An arginine on a helix of the target, the HTH-type transcriptional regulator IscR from Planctomycetia, is the landmark of this site: two heavy-chain loops of the starting antibody Fv converge on it. Around it lie hydrophobic helical patches and loops rich in charged residues. Every structure and binding effect described here comes from computational prediction rather than measurement.

Target sequence: MIHQKTSQNAIAAMSRLAELYAVRPTCTLSSREIAESRNLPTPIVAKILTILSRAGYVTGSPGPGGGYRLAKKPSLITLKEVMILFERESESMCPFGPGWCGNQEPCPLHETIADMEKRAQKFLTKTTFAAFVKGEPSVPITGCK

Starting antibody: VH: QVQLQESGPGLVKPSETLSLTCTVSGFSVSDYLLHWVRQAPGKGLEWLGVIILRGDAIYNTPFTSRLTISVDTSKNQFSLKLSSVTAADTAVYYCARQDGIYFDHWGQGTLVTVSS VL: EIVLTQSPDFQSVTPKEKVTITCRASQSVDFSLHWYQQKPDQSPKLLIKHVSELESGIPSRFSGSGSGTDFTLTINSLEAEDAATYYCQQFLNMRWTFGQGTKLEIK

In silico complex, binder last:
Amino acid sequence: MIHQKTSQNAIAAMSRLAELYAVRPTCTLSSREIAESRNLPTPIVAKILTILSRAGYVTGSPGPGGGYRLAKKPSLITLKEVMILFERESESMCPFGPGWCGNQEPCPLHETIADMEKRAQKFLTKTTFAAFVKGEPSVPITGCK
Amino acid sequence: QVQLQESGPGLVKPSETLSLTCTVSGFSVSDYLLHWVRQAPGKGLEWLGVIILRGDAIYNTPFTSRLTISVDTSKNQFSLKLSSVTAADTAVYYCARQDGIYFDHWGQGTLVTVSS
Amino acid sequence: EIVLTQSPDFQSVTPKEKVTITCRASQSVDFSLHWYQQKPDQSPKLLIKHVSELESGIPSRFSGSGSGTDFTLTINSLEAEDAATYYCQQFLNMRWTFGQGTKLEIK
Repeated sequence: MIHQKTSQNAIAAMSRLAELYAVRPTCTLSSREIAESRNLPTPIVAKILTILSRAGYVTGSPGPGGGYRLAKKPSLITLKEVMILFERESESMCPFGPGWCGNQEPCPLHETIADMEKRAQKFLTKTTFAAFVKGEPSVPITGCK
Repeated sequence: QVQLQESGPGLVKPSETLSLTCTVSGFSVSDYLLHWVRQAPGKGLEWLGVIILRGDAIYNTPFTSRLTISVDTSKNQFSLKLSSVTAADTAVYYCARQDGIYFDHWGQGTLVTVSS
Repeated sequence: EIVLTQSPDFQSVTPKEKVTITCRASQSVDFSLHWYQQKPDQSPKLLIKHVSELESGIPSRFSGSGSGTDFTLTINSLEAEDAATYYCQQFLNMRWTFGQGTKLEIK
């Protein structure tokens, strides 16, 4: 499904901005505020937010007192879009590794694993960040810039 | 200073492969989404594809079978190859940088003519 | 796939007139709609971002409005230098789409 830690952290950061959008769409959060809400190191989140901003998924204000918000509605941003910025969409090898079978042929479970991966890709393509705005925010939104 | 410059042959024979390179300066090809856009004479802009930050490419649907976009980080360049060209592929080809959700810098464009 | 349809394709206009160009998206793009100006023999130039935000250095006679599927570029008092082709552009699902263009020509 989502294999890279950076991709997982990017989705966590984006989910917080989706919660913000649902409460106050014009408000922003700093990279520190986003990181604290998701129990992540601020430098990692800051780097992720820079990439997301350059790809057009978040809007950041430069300079002192800057912050981030989603650049578009959560319902217009898929999980797949965010994932592919941080994770190569290369063909998956067997999850047991090429050495499991001791050769270069597909493992005995190859068709089953390929089918599971196909279903996972469909889920990522059809699921948007609107999924994270149902109910109350996971952590209260106390600041608004 | 941010600059993008297209280069490559101006004339390509039908059925052959059109090959272009965009050389960039003032930024690294690995730091931005980079695009190819073309414009047939007298026609509008047509988006061809993008190379994203990890070097993967996404192509406009009509071009998925013929188009390859790649990056050479060591030369700070990205490239376009379009196979099996016809006269309909005659156009000015632009490379462009995305920052945010718009293209903030464009190359000058290079005319490629497909003719026998 | 999202199709952007501009109207009109071509318009011959008189200086100092108000000019309106429309862009219609086949599905909602929210506020992810941008306008480019391309003068003859030049590369496209970003004019308006996020529907209504003028890019730095763009004259205030240009304005944009709309949301969702229907968008408008307005030139409030046309000047001769505004003779160009105008394109709307959107970005959703890692797909970048341009409208077919609207060419403005000065009478």

The prefixes H: and L: mark the antibody's heavy and light chains, each numbered sequentially. Target residues, including that arginine, Arg54, have no prefix. Each mutant is made from and compared with the incumbent, the best design so far.

What happens when L:Asp30→Lys is paired with L:Phe91→Trp? Computed binding goes down sharply. In the incumbent, L:Asp30 of CDR-L1 lies against Lys73, while L:Phe91 of CDR-L3 rests on Gly56, Tyr57 and Lys72 and hydrogen-bonds to Lys72 through its backbone. The mutant cannot be placed reliably, so repulsion between lysines and crowding by the larger ring are only plausible causes.

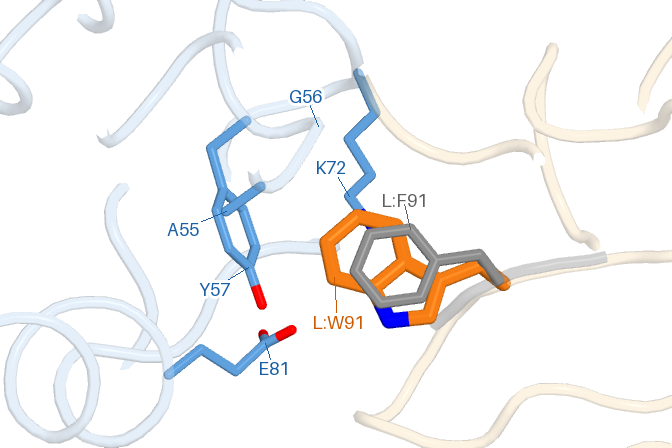
L:Phe91→Trp is laid onto the incumbent's pose near Gly56, Tyr57 and Lys72, with the old side chain gray, the new one orange and target residues blue. Each close-up shows one of several predicted models, with close polar atoms joined by dashes; the text goes by what most predictions agree on, which may be fewer bonds.

How do H:Arg54→Gln and L:Asn93→Tyr fare? The pair is expected to reduce affinity. H:Arg54, in CDR-H2, normally stretches over Leu85, Phe86 and Glu87, its backbone bonded to Arg88, and the backbone of L:Asn93, in CDR-L3, bonds to Glu81. The new contacts are uncertain, but glutamine gives up reach and a positive charge that may suit Glu87, and tyrosine may strain its loop.

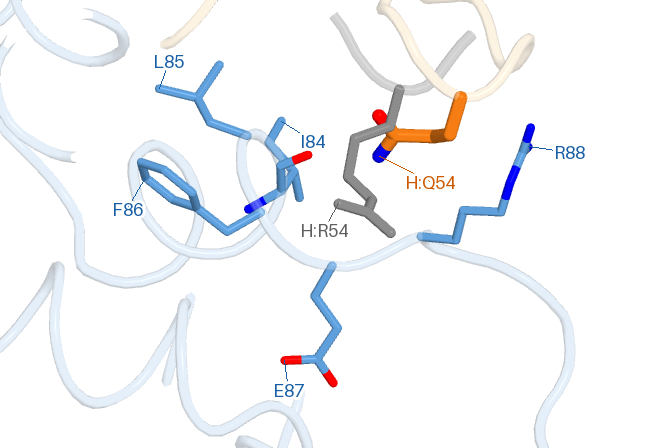
H:Arg54→Gln is overlaid on the incumbent's pose beside Leu85, Phe86, Glu87 and Arg88.

What about L:Asp30→Leu with L:Phe91→Tyr? This mutant is far less likely to bind, by the model, and finds no dependable pose. Leucine removes a negative charge beside Lys73, and tyrosine adds a hydroxyl to the ring that covers Gly56 and Tyr57. Burying a hydroxyl without a partner is costly, though either edit could be responsible.

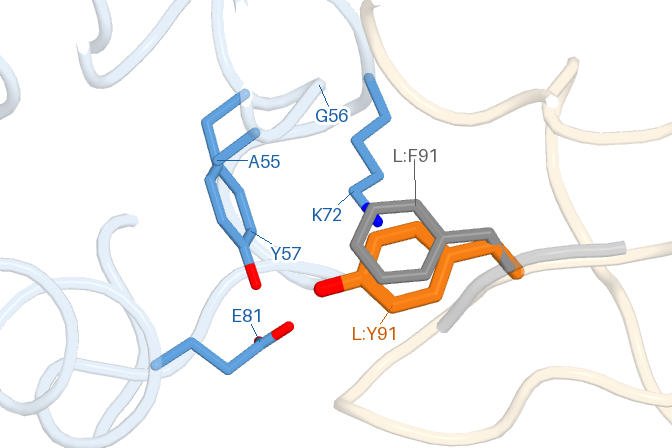
L:Phe91→Tyr is superimposed on the incumbent's pose near Gly56, Tyr57 and Lys72.

Where do L:Asp30→Trp and L:Asn93→His lead? The mutant is predicted to bind more weakly. Small polar side chains beside Lys73 and Glu81 give way to rings, which may fit this charged surface poorly. The modelled complex is too uncertain to confirm that.

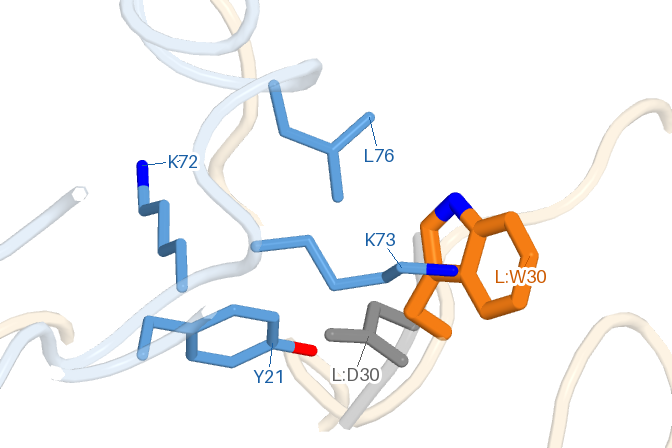
L:Asp30→Trp is shown with Tyr21, Lys72, Lys73 and Leu76.

How does the antibody respond to H:Asp99→Tyr and L:Asn93→Asp? It becomes far inferior by the score, with no trustworthy placement. H:Asp99, in CDR-H3, only grazes Arg54 in the incumbent, yet its charge could still complement the arginine. An aspartate at L:93, meanwhile, might repel Glu81.

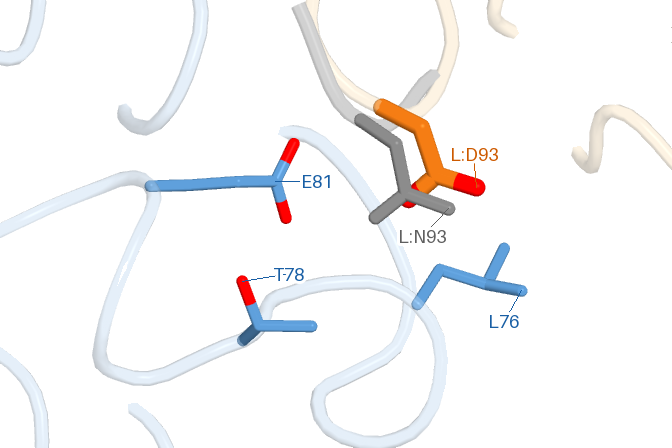
L:Asn93→Asp appears beside Leu76, Thr78 and Glu81.

What follows from H:Gly55→Glu together with L:Asp30→Leu? A large reduction in affinity is expected, so the starting antibody remains the incumbent. H:Gly55, in CDR-H2, sits just within reach of Arg88. Glutamate might seem a natural partner for that arginine, but it would also lie near H:Asp56 and the target's Glu87. Losing the acid beside Lys73 is another candidate, and there is no reliable structure to decide between them.

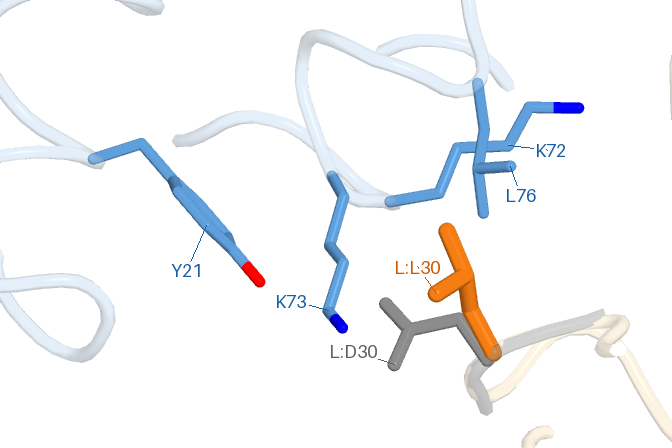
L:Asp30→Leu is laid onto the incumbent's pose near Lys72, Lys73 and Leu76.

What comes of H:Tyr32→Phe and H:Gly55→Arg? Computed binding goes up, and both edits enter the new incumbent. Phenylalanine, in CDR-H1, lies against Arg54 as tyrosine does, suggesting that the ring suffices. H:Arg55, like the glycine, hardly meets Arg88. The contacts change elsewhere: H:Ile52 reaches Leu85 as H:Arg54 leaves it, L:Asp30 gains a salt bridge to Lys73, and L:Met94 loses Tyr57. The benefit may come from this resettling, and neither edit can claim it alone.

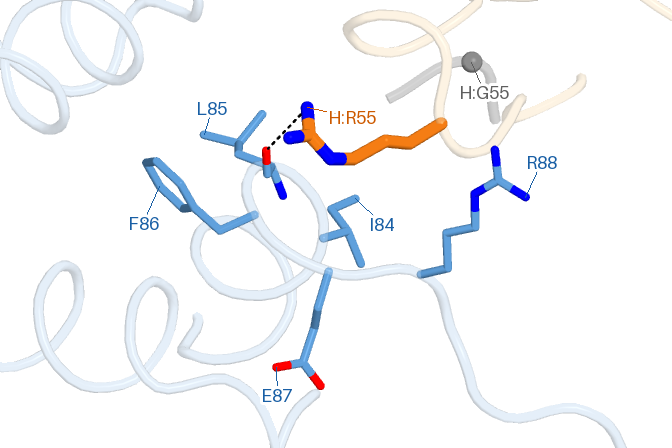
H:Gly55→Arg is shown near the target stretch from Ile84 to Arg88.

How do H:Arg55→Lys and H:Asp99→Ser compare with that incumbent? The mutant is predicted to bind more weakly and is set aside. The lysine settles against Leu85, Phe86, Glu87 and Arg88, while serine, like aspartate, only brushes Arg54. Across the interface, L:Asp30 loses its salt bridge and L:Phe91 its packing against Lys72. Those losses, or the missing negative charge near Arg54, may outweigh the lysine's added contacts.

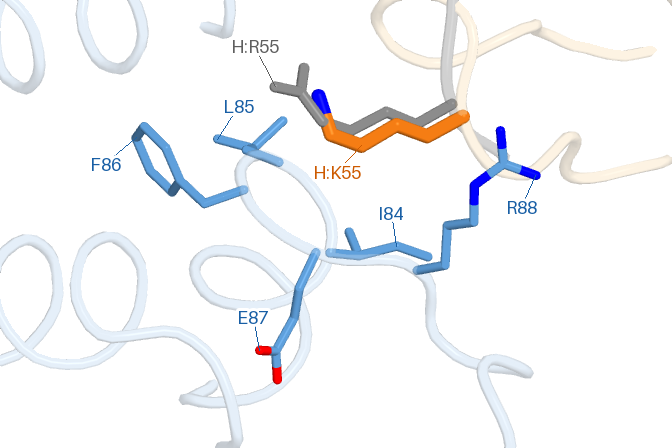
H:Arg55→Lys is drawn with Leu85, Phe86, Glu87 and Arg88.

What if H:Arg55→Lys comes with H:Ile101→Pro instead? This pair is expected to enhance affinity, and both edits are carried forward. Here the lysine merely skims Arg88, and proline takes over isoleucine's contact with Gly56. The same light-chain contacts disappear as in the previous mutant, so their loss alone cannot explain that setback. Since both mutants share the lysine, the difference points to gaining H:Pro101, keeping H:Asp99, or both. Proline may steady CDR-H3, although the contacts themselves reveal no gain.

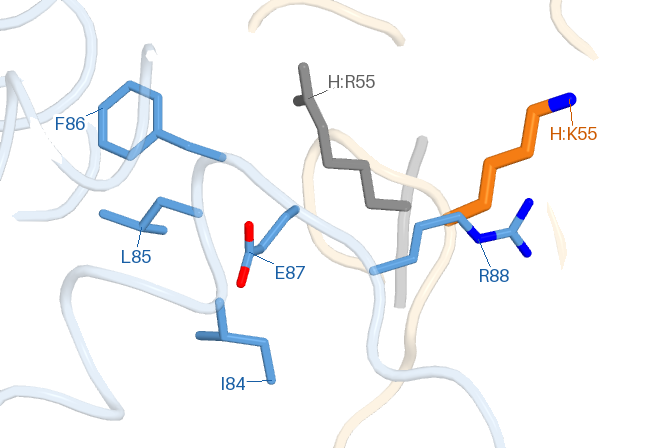
H:Arg55→Lys is seen in this mutant alongside Ile84 through Arg88.

What is the effect of H:Leu33→Phe plus L:Phe91→Gly? By the model, the mutant is less likely to bind. Phenylalanine in CDR-H1 touches Ala55 and Leu85, just as the incumbent's leucine does. Glycine, however, gives up the contacts with Gly56 and Tyr57 and the backbone bond to Lys72, which it now scarcely reaches. H:Asp56 also stops packing against Arg88, and L:Asp30 against Leu76. The missing light-chain ring seems the likelier cause.

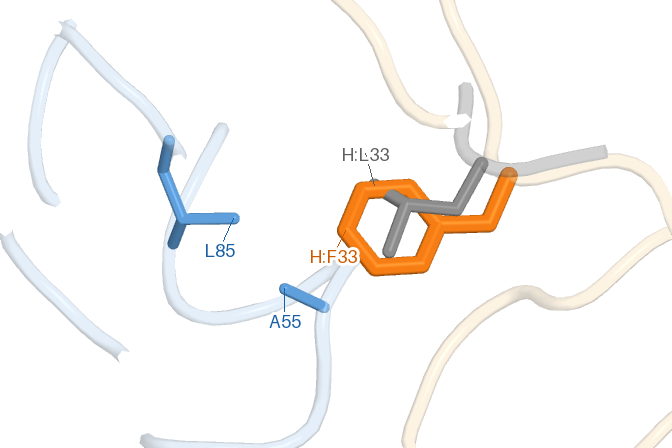
H:Leu33→Phe is shown next to Ala55 and Leu85.

Which way do H:Arg54→Lys and H:Gly100→Asn move the prediction? Computed binding goes down. Asparagine keeps glycine's backbone-to-backbone hydrogen bond with the target's Arg54 and adds one with Ser53. Lysine preserves the positive charge but loses Phe86, Glu87 and the backbone bond to Arg88. This suggests that arginine's length and flat guanidinium group matter beyond its charge, though a cost from replacing glycine is also possible.

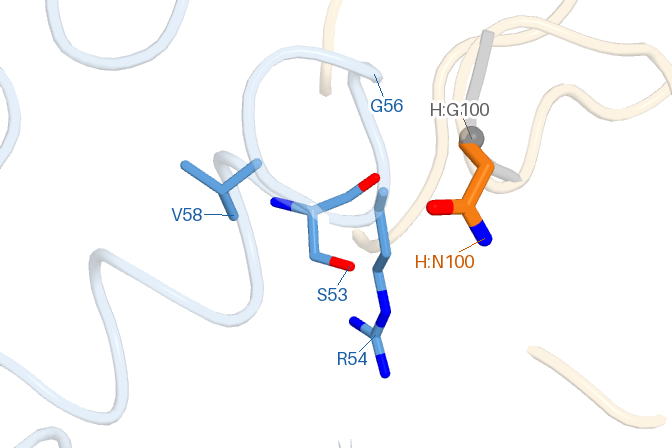
H:Gly100→Asn appears with Ser53, Arg54, Gly56 and Val58.

How does a mutant with H:Ile58→Val and L:Leu92→Pro perform? It is inferior by the score. Either side chain at H:58, in CDR-H2, makes only glancing contact with Ile84. L:Leu92 nestles against Lys72 and Leu76, whereas proline retains just a faint touch on Lys72. Its neighbors adjust: L:Phe31 replaces L:Asp30 on Leu76, L:Phe91 regains its packing against Lys72, and the L:Met94 backbone bonds to Glu81. These gains apparently fail to repay the loss of leucine.

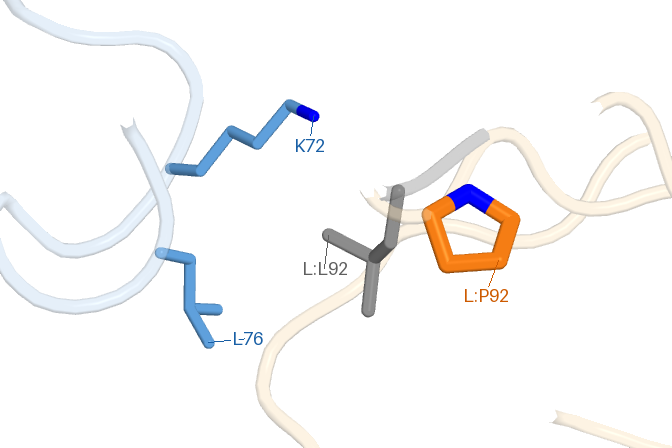
L:Leu92→Pro is drawn beside Lys72 and Leu76.

What results from H:Phe32→Glu and H:Gly100→Tyr? The antibody is predicted to bind much more weakly, and its position on the target becomes uncertain. Both original residues engage Arg54, one by its ring and the other by its backbone. Glutamate offers an opposite charge but no flat packing surface, and tyrosine may be too bulky for a close backbone approach that asparagine still allows.

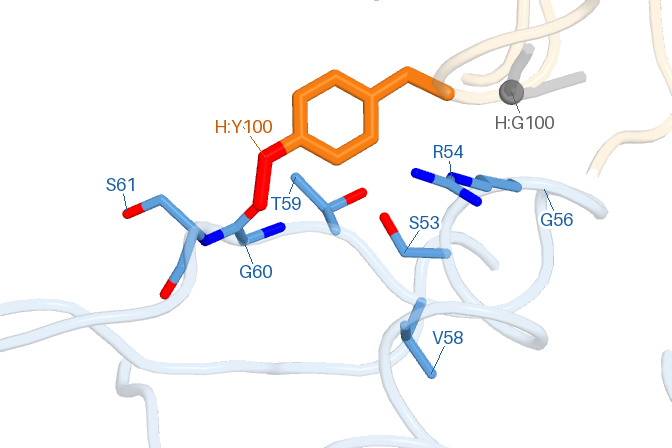
H:Gly100→Tyr is shown among Ser53, Arg54, Gly56, Val58 and Thr59.

What do H:Phe32→Tyr and H:Leu53→Glu do together? They are expected to reduce affinity greatly. The restored tyrosine still lies against Arg54, but glutamate in CDR-H2 abandons leucine's contact with Ile51 and finds no stable partner. H:Arg54 also loses its backbone bond to Arg88, and L:Asp30 its contact with Leu76. Placing a charge at a hydrophobic patch is probably the larger problem.

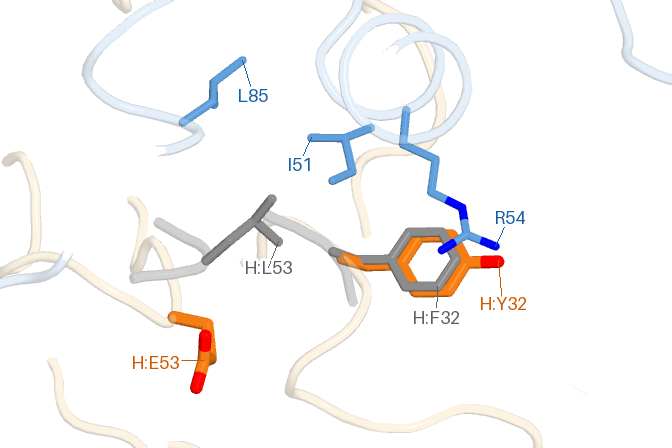
H:Leu53→Glu and H:Phe32→Tyr appear with Ile51, Arg54 and Leu85.

The best design overall differs from the start by H:Tyr32→Phe, H:Gly55→Lys and H:Ile101→Pro. It is predicted to bind far more tightly than the starting antibody, through a confidently modelled interface.

Its sequence: VH: QVQLQESGPGLVKPSETLSLTCTVSGFSVSDFLLHWVRQAPGKGLEWLGVIILRKDAIYNTPFTSRLTISVDTSKNQFSLKLSSVTAADTAVYYCARQDGPYFDHWGQGTLVTVSS VL: EIVLTQSPDFQSVTPKEKVTITCRASQSVDFSLHWYQQKPDQSPKLLIKHVSELESGIPSRFSGSGSGTDFTLTINSLEAEDAATYYCQQFLNMRWTFGQGTKLEIK

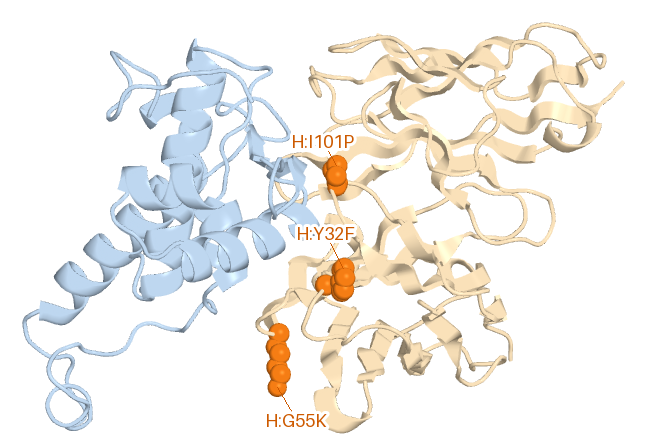
The whole complex shows the target in pale blue and the antibody in pale orange, with side chains that differ from the start as orange spheres.

Against this target, the predictions favor surrounding Arg54 with an aromatic ring at H:32 and backbone hydrogen bonds from H:Asp31 and H:Gly100. Next to them, H:Gln98 bonds to the Ala55 backbone and H:Pro101 covers Gly56, with the acid at H:99 retained. Hydrophobic side chains at H:33, H:52 and H:53 suit the helical surface of Ile51, Ala55, Ile84 and Leu85. The stretch from Phe86 to Glu89 is served by arginine at H:54 and by H:Asp56, which forms a salt bridge with Arg88. Both improved designs carry a basic residue at H:55, although it makes little contact.

On the light chain, the predictions favor aspartate at L:30 beside Lys73, phenylalanine at L:91 over Gly56 and Tyr57, leucine at L:92 against Lys72 and Leu76, asparagine at L:93, and methionine at L:94 against Glu81 and Ile84. They argue against acids at H:32 or H:53, shorter side chains at H:54, bulk at H:100, and replacing L:Asp30 or the residues from L:91 to L:93. Because every mutant carries paired edits, each of these single-position preferences remains an inference.